Researcher: The binder covers a largely helical surface of FERM domain-containing protein 4B, where hydrophobic side chains lie among charged ones, bordered by loops.

The target sequence is: MTEGRLCQVQLLEDRKLELLVQQRLLSYELLDLVSSHFNLKEKEFFGIAFCDDNGQRKWLQMDRRVLEHDFSKKSGPIALNFLVRFYLESITQLKDITTVELFFLNAKSAVYNGIIEVESENVFKLAANALQEAKGDYTR

The starting design, a 63-residue minibinder, is: GPTIEEDLERLRLILRLSREHAALVTSTDAFKSMSPGEQRRIERFLQGDIDDAEREIAAVLAQ

Co-folded model of the target and the binder:
């Protein structure tokens, strides 16, 4: 028997998307649903994050089921965050205005949460390497 | 593909938002409390986005 879990996906503003997530749902399918909400085409730069019981932030693995991740065991809806995961060497490489707006909302939110973009260039280089590895996993 | 005008619209948005983000970051107490060396490093990153947008706009206008 598959049992669904209520999830709240924090969007890049104060809005949340509330979803009943079934056991069979894959993480990339959840990303697709959230991306459709924004009419976002360049979804490859985004991910969905959660916190585990130790308070460590982790990414949903796109080829795994959402409910197979080690979420906090507290009761209530599973808290998820829709965030930029992979950055480009230059933001001018983004092709859609929607993507540009979401990148800057992500950066603005980080500043208000006390995170300065001091590591953005390092994040770009690390994110580019991670994107290459993820694409290699898909082609295998 | 995108027209020249569509490319300019996108790039000009990037330029405006990059300038606004630079102003936001440098106005924070966290930034102001950093050493001059760290401030310079952050300012170079912020200026890089601005410079990239200006360069791409110039390239589109030269076509």
């Amino acid at each position: 028997m598959t049992e669904g879990r209520l999830c709240q996906v924090q969007l890049l503003e104060d809005r949340k998307l509330e979803l009943l997530v079934q056991q069979r749902l894959l993480s990339y399918e959840l990303l697709d649903l959230v991306s459709s909400h924004f009419n976002l085409k360049e979804k490859e730069f985004f991910g969905i994050a959660f916190c585990d019981d130790n308070g460590q932030r982790k990414w949903l693995q796109m080829d795994r089921r959402v409910l197979e991740h080690d979420f906090s065991k507290k009761s209530g809806p599973i808290a998820l965050n829709f965030l930029v995961r992979f950055y480009l060497e230059s933001i001018t490489q983004l092709k859609d205005i929607t993507t540009v707006e979401l990148f800057f909302l992500n950066a603005k939110s980080a500043v208000y949460n006390g995170i300065i973009e001091v590591e953005s260039e390092n994040v770009f280089k690390l994110a580019a390497n991670a994107l290459q590895e993820a694409k290699g996993d898909y082609t295998r | 593909g995108p027209t020249i005008e569509e490319d300019l619209e996108r790039l000009r948005l990037i330029l405006r938002l990059s300038r606004e983000h630079a102003a936001l970051v440098t106005s924070t107490d966290a930034f102001k409390s950093m050493s001059p060396g760290e401030q310079r490093r952050i300012e170079r990153f912020l200026q890089g986005d601005i410079d990239d947008a200006e360069r791409e706009i110039a390239a589109v206008l030269a076509q």

How do they meet?

Modeller: All structures and binding outcomes here are computed predictions, not measurements. Binder helix 1 lies across the target from T92 and I97, past V100 and F104, to V111 and I116. Binder helix 3 also touches the target, including a hydrogen bond from its D52 to target S90.

Researcher: Each trial edits the working design, the best so far. How do A30→G and R41→K change binding?

Modeller: They boost predicted binding. In helix 2, A30 grazes target I116 and glycine does not; in helix 3, neither residue at 41 holds a contact. Elsewhere, binder I42 gains target F124, and binder F45 trades target V118 for K125. Helix 3 may settle differently, though neither edit can be credited alone. Both are carried forward.

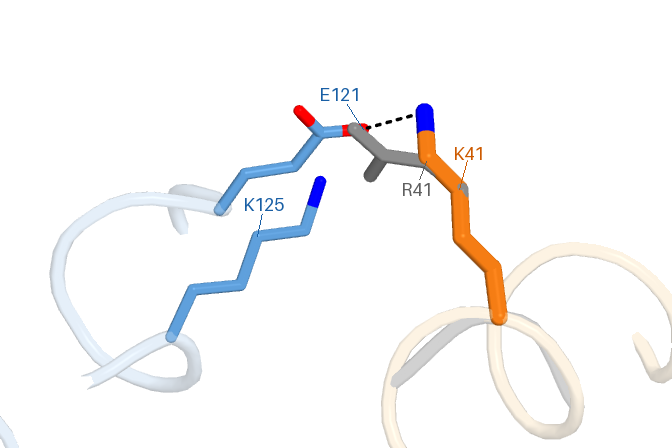
Overlay of R41→K near target E121 and K125, with the old side chain gray, the new orange and target residues blue. These views use one predicted model apiece and draw its polar contacts as dashes; the text counts only contacts that most of the models share.

Researcher: What is the expected affinity change for E9→Q with L13→I?

Modeller: A large decrease. Both original helix 1 residues rest against target I97, and L13 also meets target V100. The variant has no reliable placement, so the lost charge and the altered branching both remain possible causes.

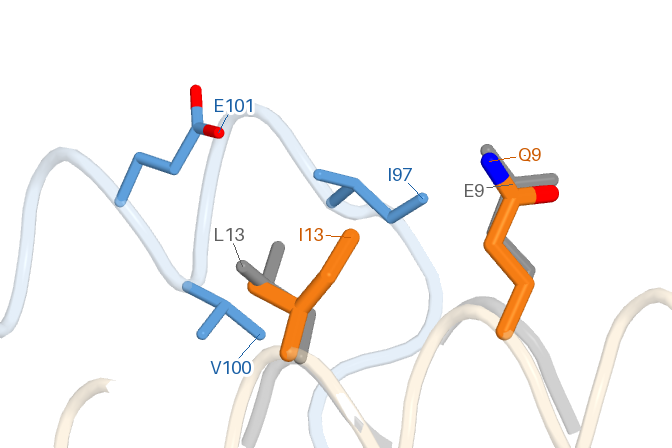
L13→I and E9→Q beside target I97, V100 and E101.

Researcher: Briefly, R10→K and binding?

Modeller: It greatly impairs predicted binding. R10, in helix 1, hydrogen-bonds to the backbone of target T92 and L94 and leans on target K95. Lysine keeps the charge, yet the binder's position becomes uncertain. Arginine's branched tip probably bridges those backbone groups in a way lysine cannot.

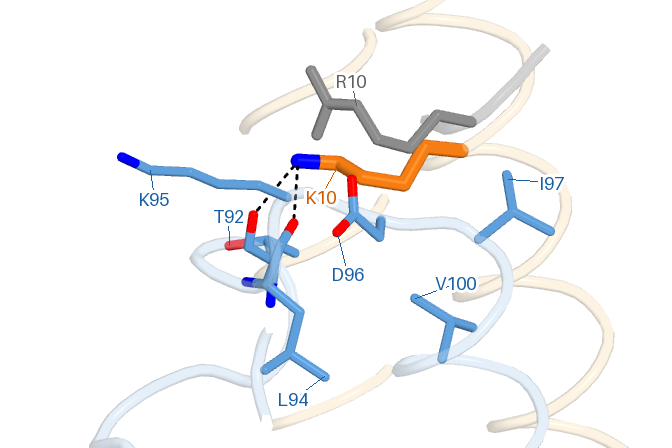
R10→K near target T92, L94 and K95.

Researcher: Is the variant with K41→R and F45→H predicted to bind more strongly?

Modeller: No, it appears to bind far more weakly. In helix 3, K41 has no lasting contact, while F45 lies against target K125. No dependable complex emerges after the edits. A more polar ring may suit that spot poorly, but the pair is not separated.

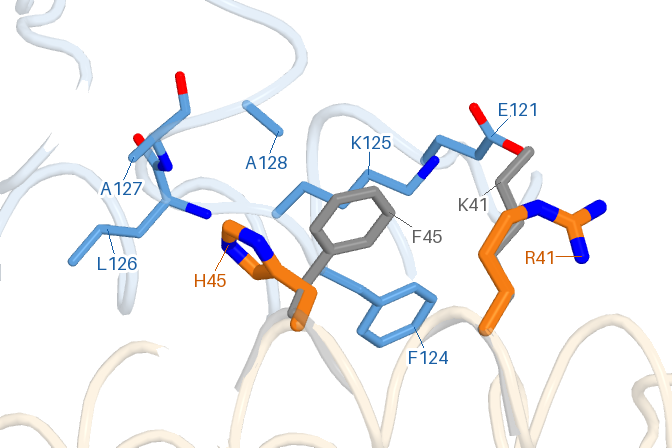
Overlay of F45→H and K41→R near target E121, F124 and K125.

Researcher: How does I14→M change binding?

Modeller: It sharply erodes modelled binding. I14, in helix 1, nestles among target I91, T92 and V100; with methionine, the binder finds no convincing seat. Both are hydrophobic, so isoleucine's compact, branched shape may matter.

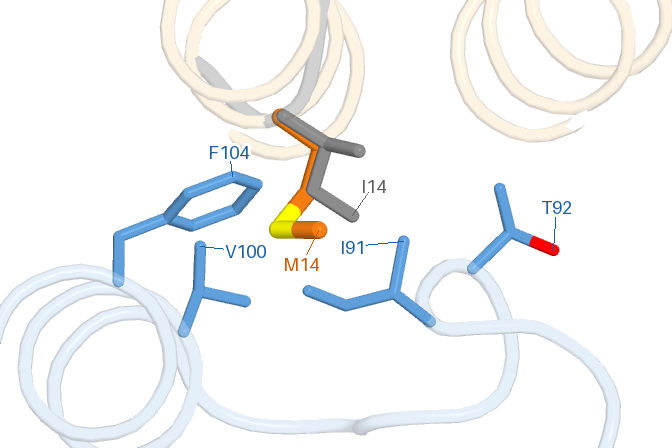
Overlay of I14→M among target I91, T92, V100 and F104.

Researcher: What affinity change is expected from I14→F with A53→H?

Modeller: A large drop. I14 fits against target I91, T92 and V100, and A53, in helix 3, just brushes that same T92. Bulky rings could crowd this area, though the variant's placement is too uncertain to show it.

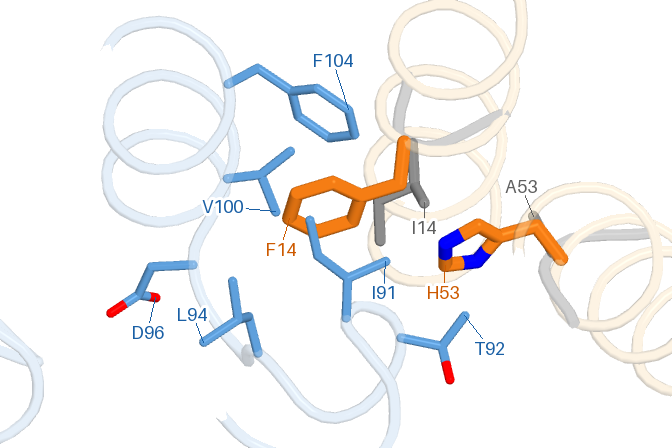
Overlay of I14→F and A53→H around target I91, T92 and V100.

Researcher: And L24→Q, in brief?

Modeller: It severely impairs predicted binding. L24, late in helix 1, contacts target K108 and V111, and glutamine leaves the complex poorly defined. Valine and the hydrocarbon stem of lysine presumably favor a nonpolar partner over an amide.

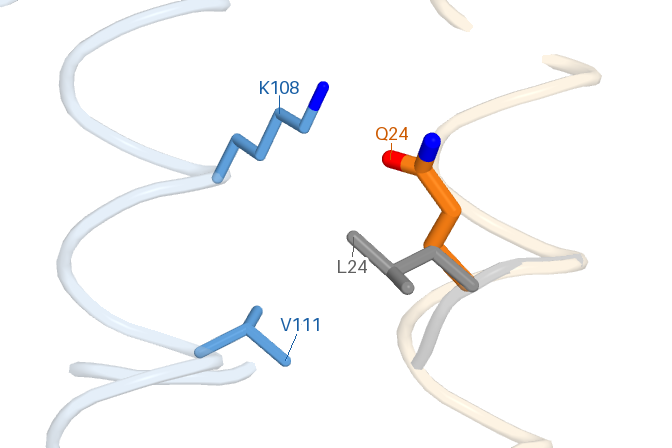
Overlay of L24→Q beside target K108 and V111.

Researcher: Is K41→A with A53→V predicted to strengthen binding?

Modeller: No, it appears to weaken it greatly. Of these helix 3 residues, K41 holds no steady contact and A53 only skims target T92, yet the variant cannot be placed reliably. The contacts do not explain the loss.

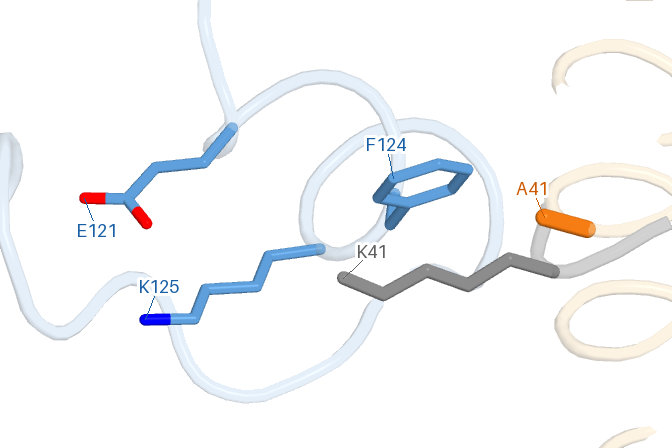
K41→A near target E121, F124 and K125.

Researcher: What do V25→A and E56→T do to binding?

Modeller: They erode computed binding substantially. V25, in helix 1, meets target F124 in the working design, and E56, in helix 3, meets target T92. The variant sits differently, with A25 against target I97 and T56 disengaged. The larger originals may help set the binder's orientation.

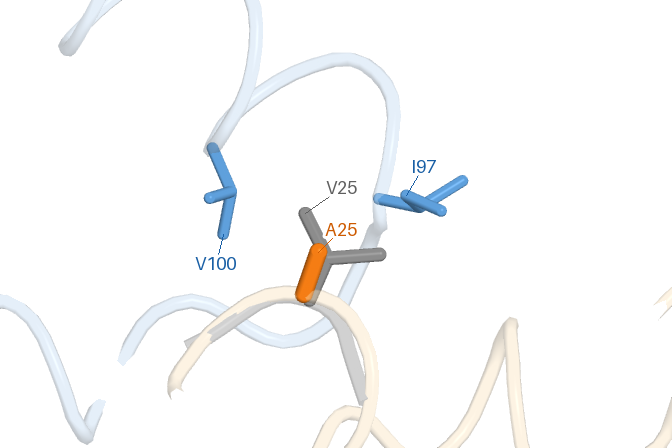
Overlay of V25→A near target I97 and V100.

Researcher: What is the expected affinity change for F45→G with D49→Q?

Modeller: A large decrease. In helix 3, F45 gives up target K125, and D49 its faint contacts with target I91, L126 and A127; neither replacement engages steadily. Binder I42 also shifts from target F124 to I116. Either edit, or both, could unsettle this helix.

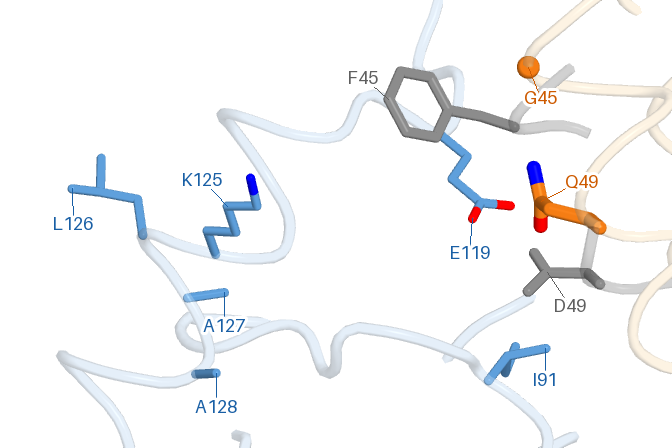
D49→Q and F45→G near target I91, K125, L126 and A127.

Researcher: Briefly, L24→A with I42→A?

Modeller: They greatly impair predicted binding. L24 covers target K108 and V111, while I42, in helix 3, rests on target F124. With alanines, no trustworthy arrangement emerges, plausibly because too much hydrophobic surface is gone.

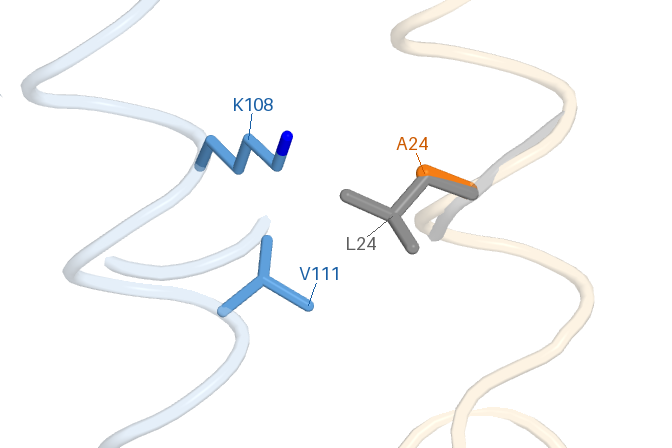
Overlay of L24→A beside target K108 and V111.

Researcher: Is the H21→F variant predicted to bind more strongly?

Modeller: Yes, it appears to bind far more strongly. H21, in helix 1, touches target F104 and A107. Phenylalanine keeps those and reaches target K108 and V111, although binder F45 loses its packing against target K125. A larger, nonpolar ring seems to cover this hydrophobic patch better. F21 joins the working design.

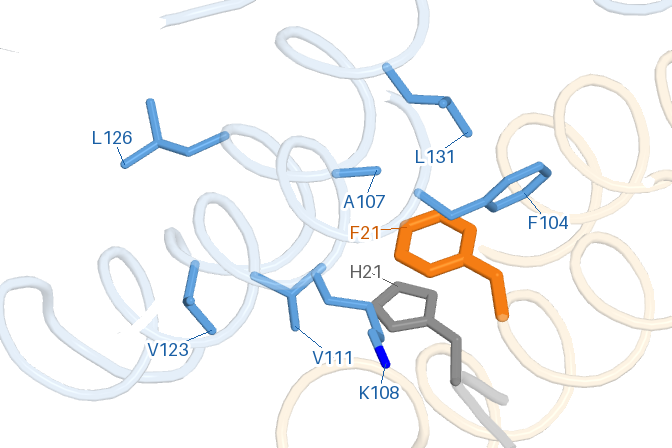
H21→F among target F104, A107, K108 and V111.

Researcher: How do F31→N and A53→Q change binding?

Modeller: They erode modelled binding sharply. The binder repositions: where A53 grazes target T92, Q53 grazes target F104 and K108. Position 31, in helix 2, has no stable target contact either way. F31 might support the binder's own fold, but the contacts leave the cause open.

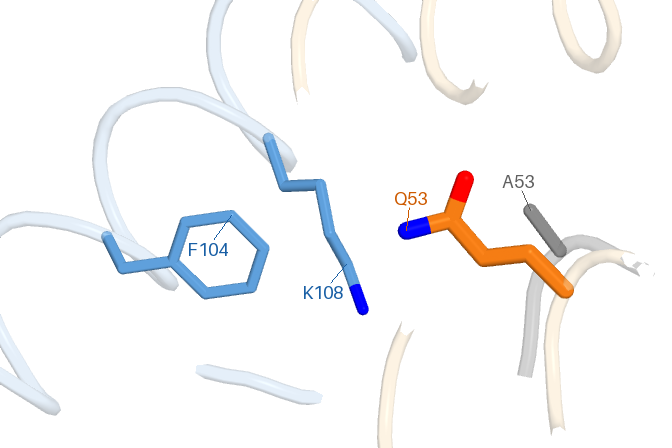
Overlay of A53→Q near target F104 and K108.

Researcher: What affinity change is expected from D29→P with F45→G?

Modeller: An increase. Position 29, in helix 2, stays off the target, and position 45 merely trades a light touch on target A128 for one on K125, which explains little. Proline might steady the start of its helix. F45→G also features in an earlier loss, with another partner and background, so its own effect is unclear. Both edits are kept.

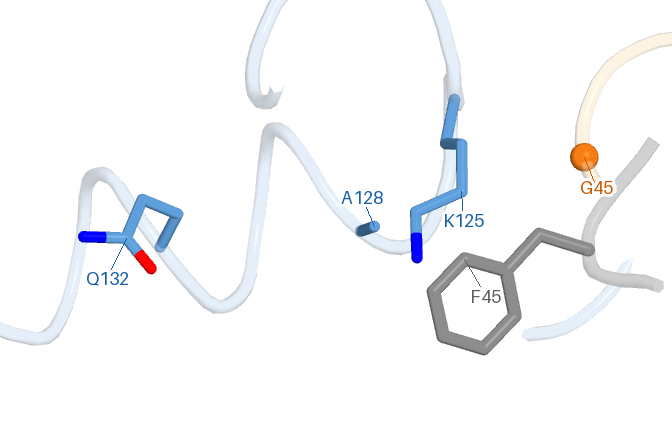
F45→G near target K125, A128 and Q132.

Researcher: In brief, F21→H and binding?

Modeller: It greatly impairs predicted binding. F21 spans target F104, A107, K108 and V111, and restoring histidine here leaves the binder without a reliable position. This single reversal supports the inference that the patch prefers a nonpolar ring.

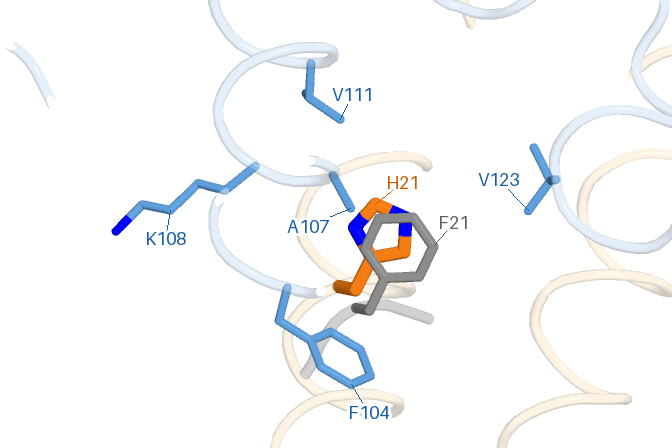
F21→H among target F104, A107, K108 and V111.

Researcher: Is R10→V with I42→W predicted to bind more strongly?

Modeller: No, far more weakly. V10 still touches target K95 but loses target I97 and the backbone hydrogen bonds to T92 and L94. Whereas I42 now only skims target S120 and F124, W42 lies against target I116, E119, S120, N122 and V123 and hydrogen-bonds to the E119 backbone. Those gains may not offset losing arginine, or tryptophan may carry its own cost.

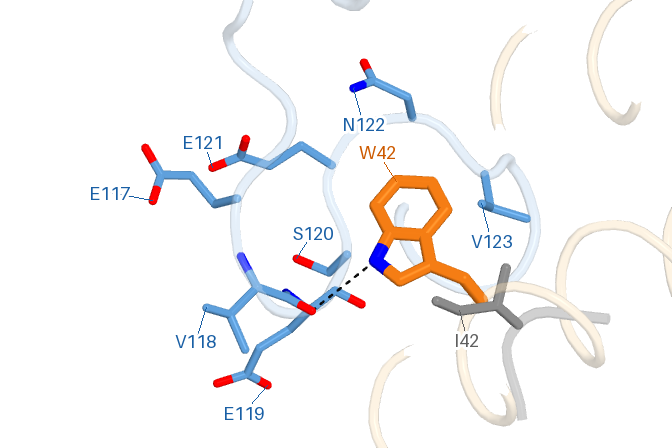
I42→W near target E119, S120, N122 and V123.

Researcher: How do I14→T and E56→D change binding?

Modeller: They strongly erode computed binding. T14 only brushes target I91, T92, V100 and F104, giving up isoleucine's close fit, and binder L13 loses target V100. D56 hydrogen-bonds to target T92, where E56 simply packs. The new bond apparently cannot compensate for looser hydrophobic packing.

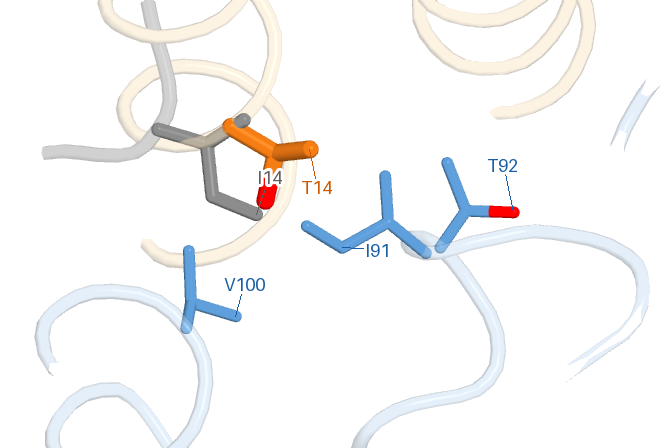
I14→T among target I91, T92 and V100.

Researcher: Which design is best overall?

Modeller: The one carrying H21→F, D29→P, A30→G, R41→K and F45→G. It is predicted to bind far better than the start, with a confidently modelled interface.

Its sequence is: GPTIEEDLERLRLILRLSREFAALVTSTPGFKSMSPGEQRKIERGLQGDIDDAEREIAAVLAQ

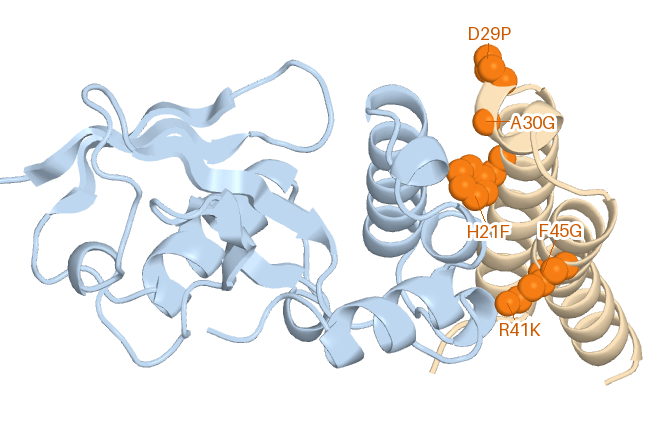
The final complex, with the target pale blue, the binder pale orange and side chains that differ from the start as orange spheres.

Researcher: What does this target want from a binder?

Modeller: The predictions favor a hydrophobic stripe along binder helix 1, anchored by arginine at 10 bonding to the backbone of target T92 and L94. They favor isoleucine at 14 against target I91, T92 and V100, phenylalanine at 21 over target F104, A107, K108 and V111, and leucine at 24 beside it. Single edits support each of these choices.

Other contacts are not tested individually. Binder E9 and L13 cover target I97, L17 and S18 meet target F104, and L11 and E56 meet target T92. Binder D52 hydrogen-bonds to target S90, and in the final design binder K41 forms a salt bridge with target E121.

The predictions disfavor lysine at 10, methionine at 14 and polar replacements in the stripe, so matching charge or hydrophobicity alone seems insufficient. Enlarging binder A53 also warrants caution: every such variant is predicted to bind much more weakly, though each carries a second edit.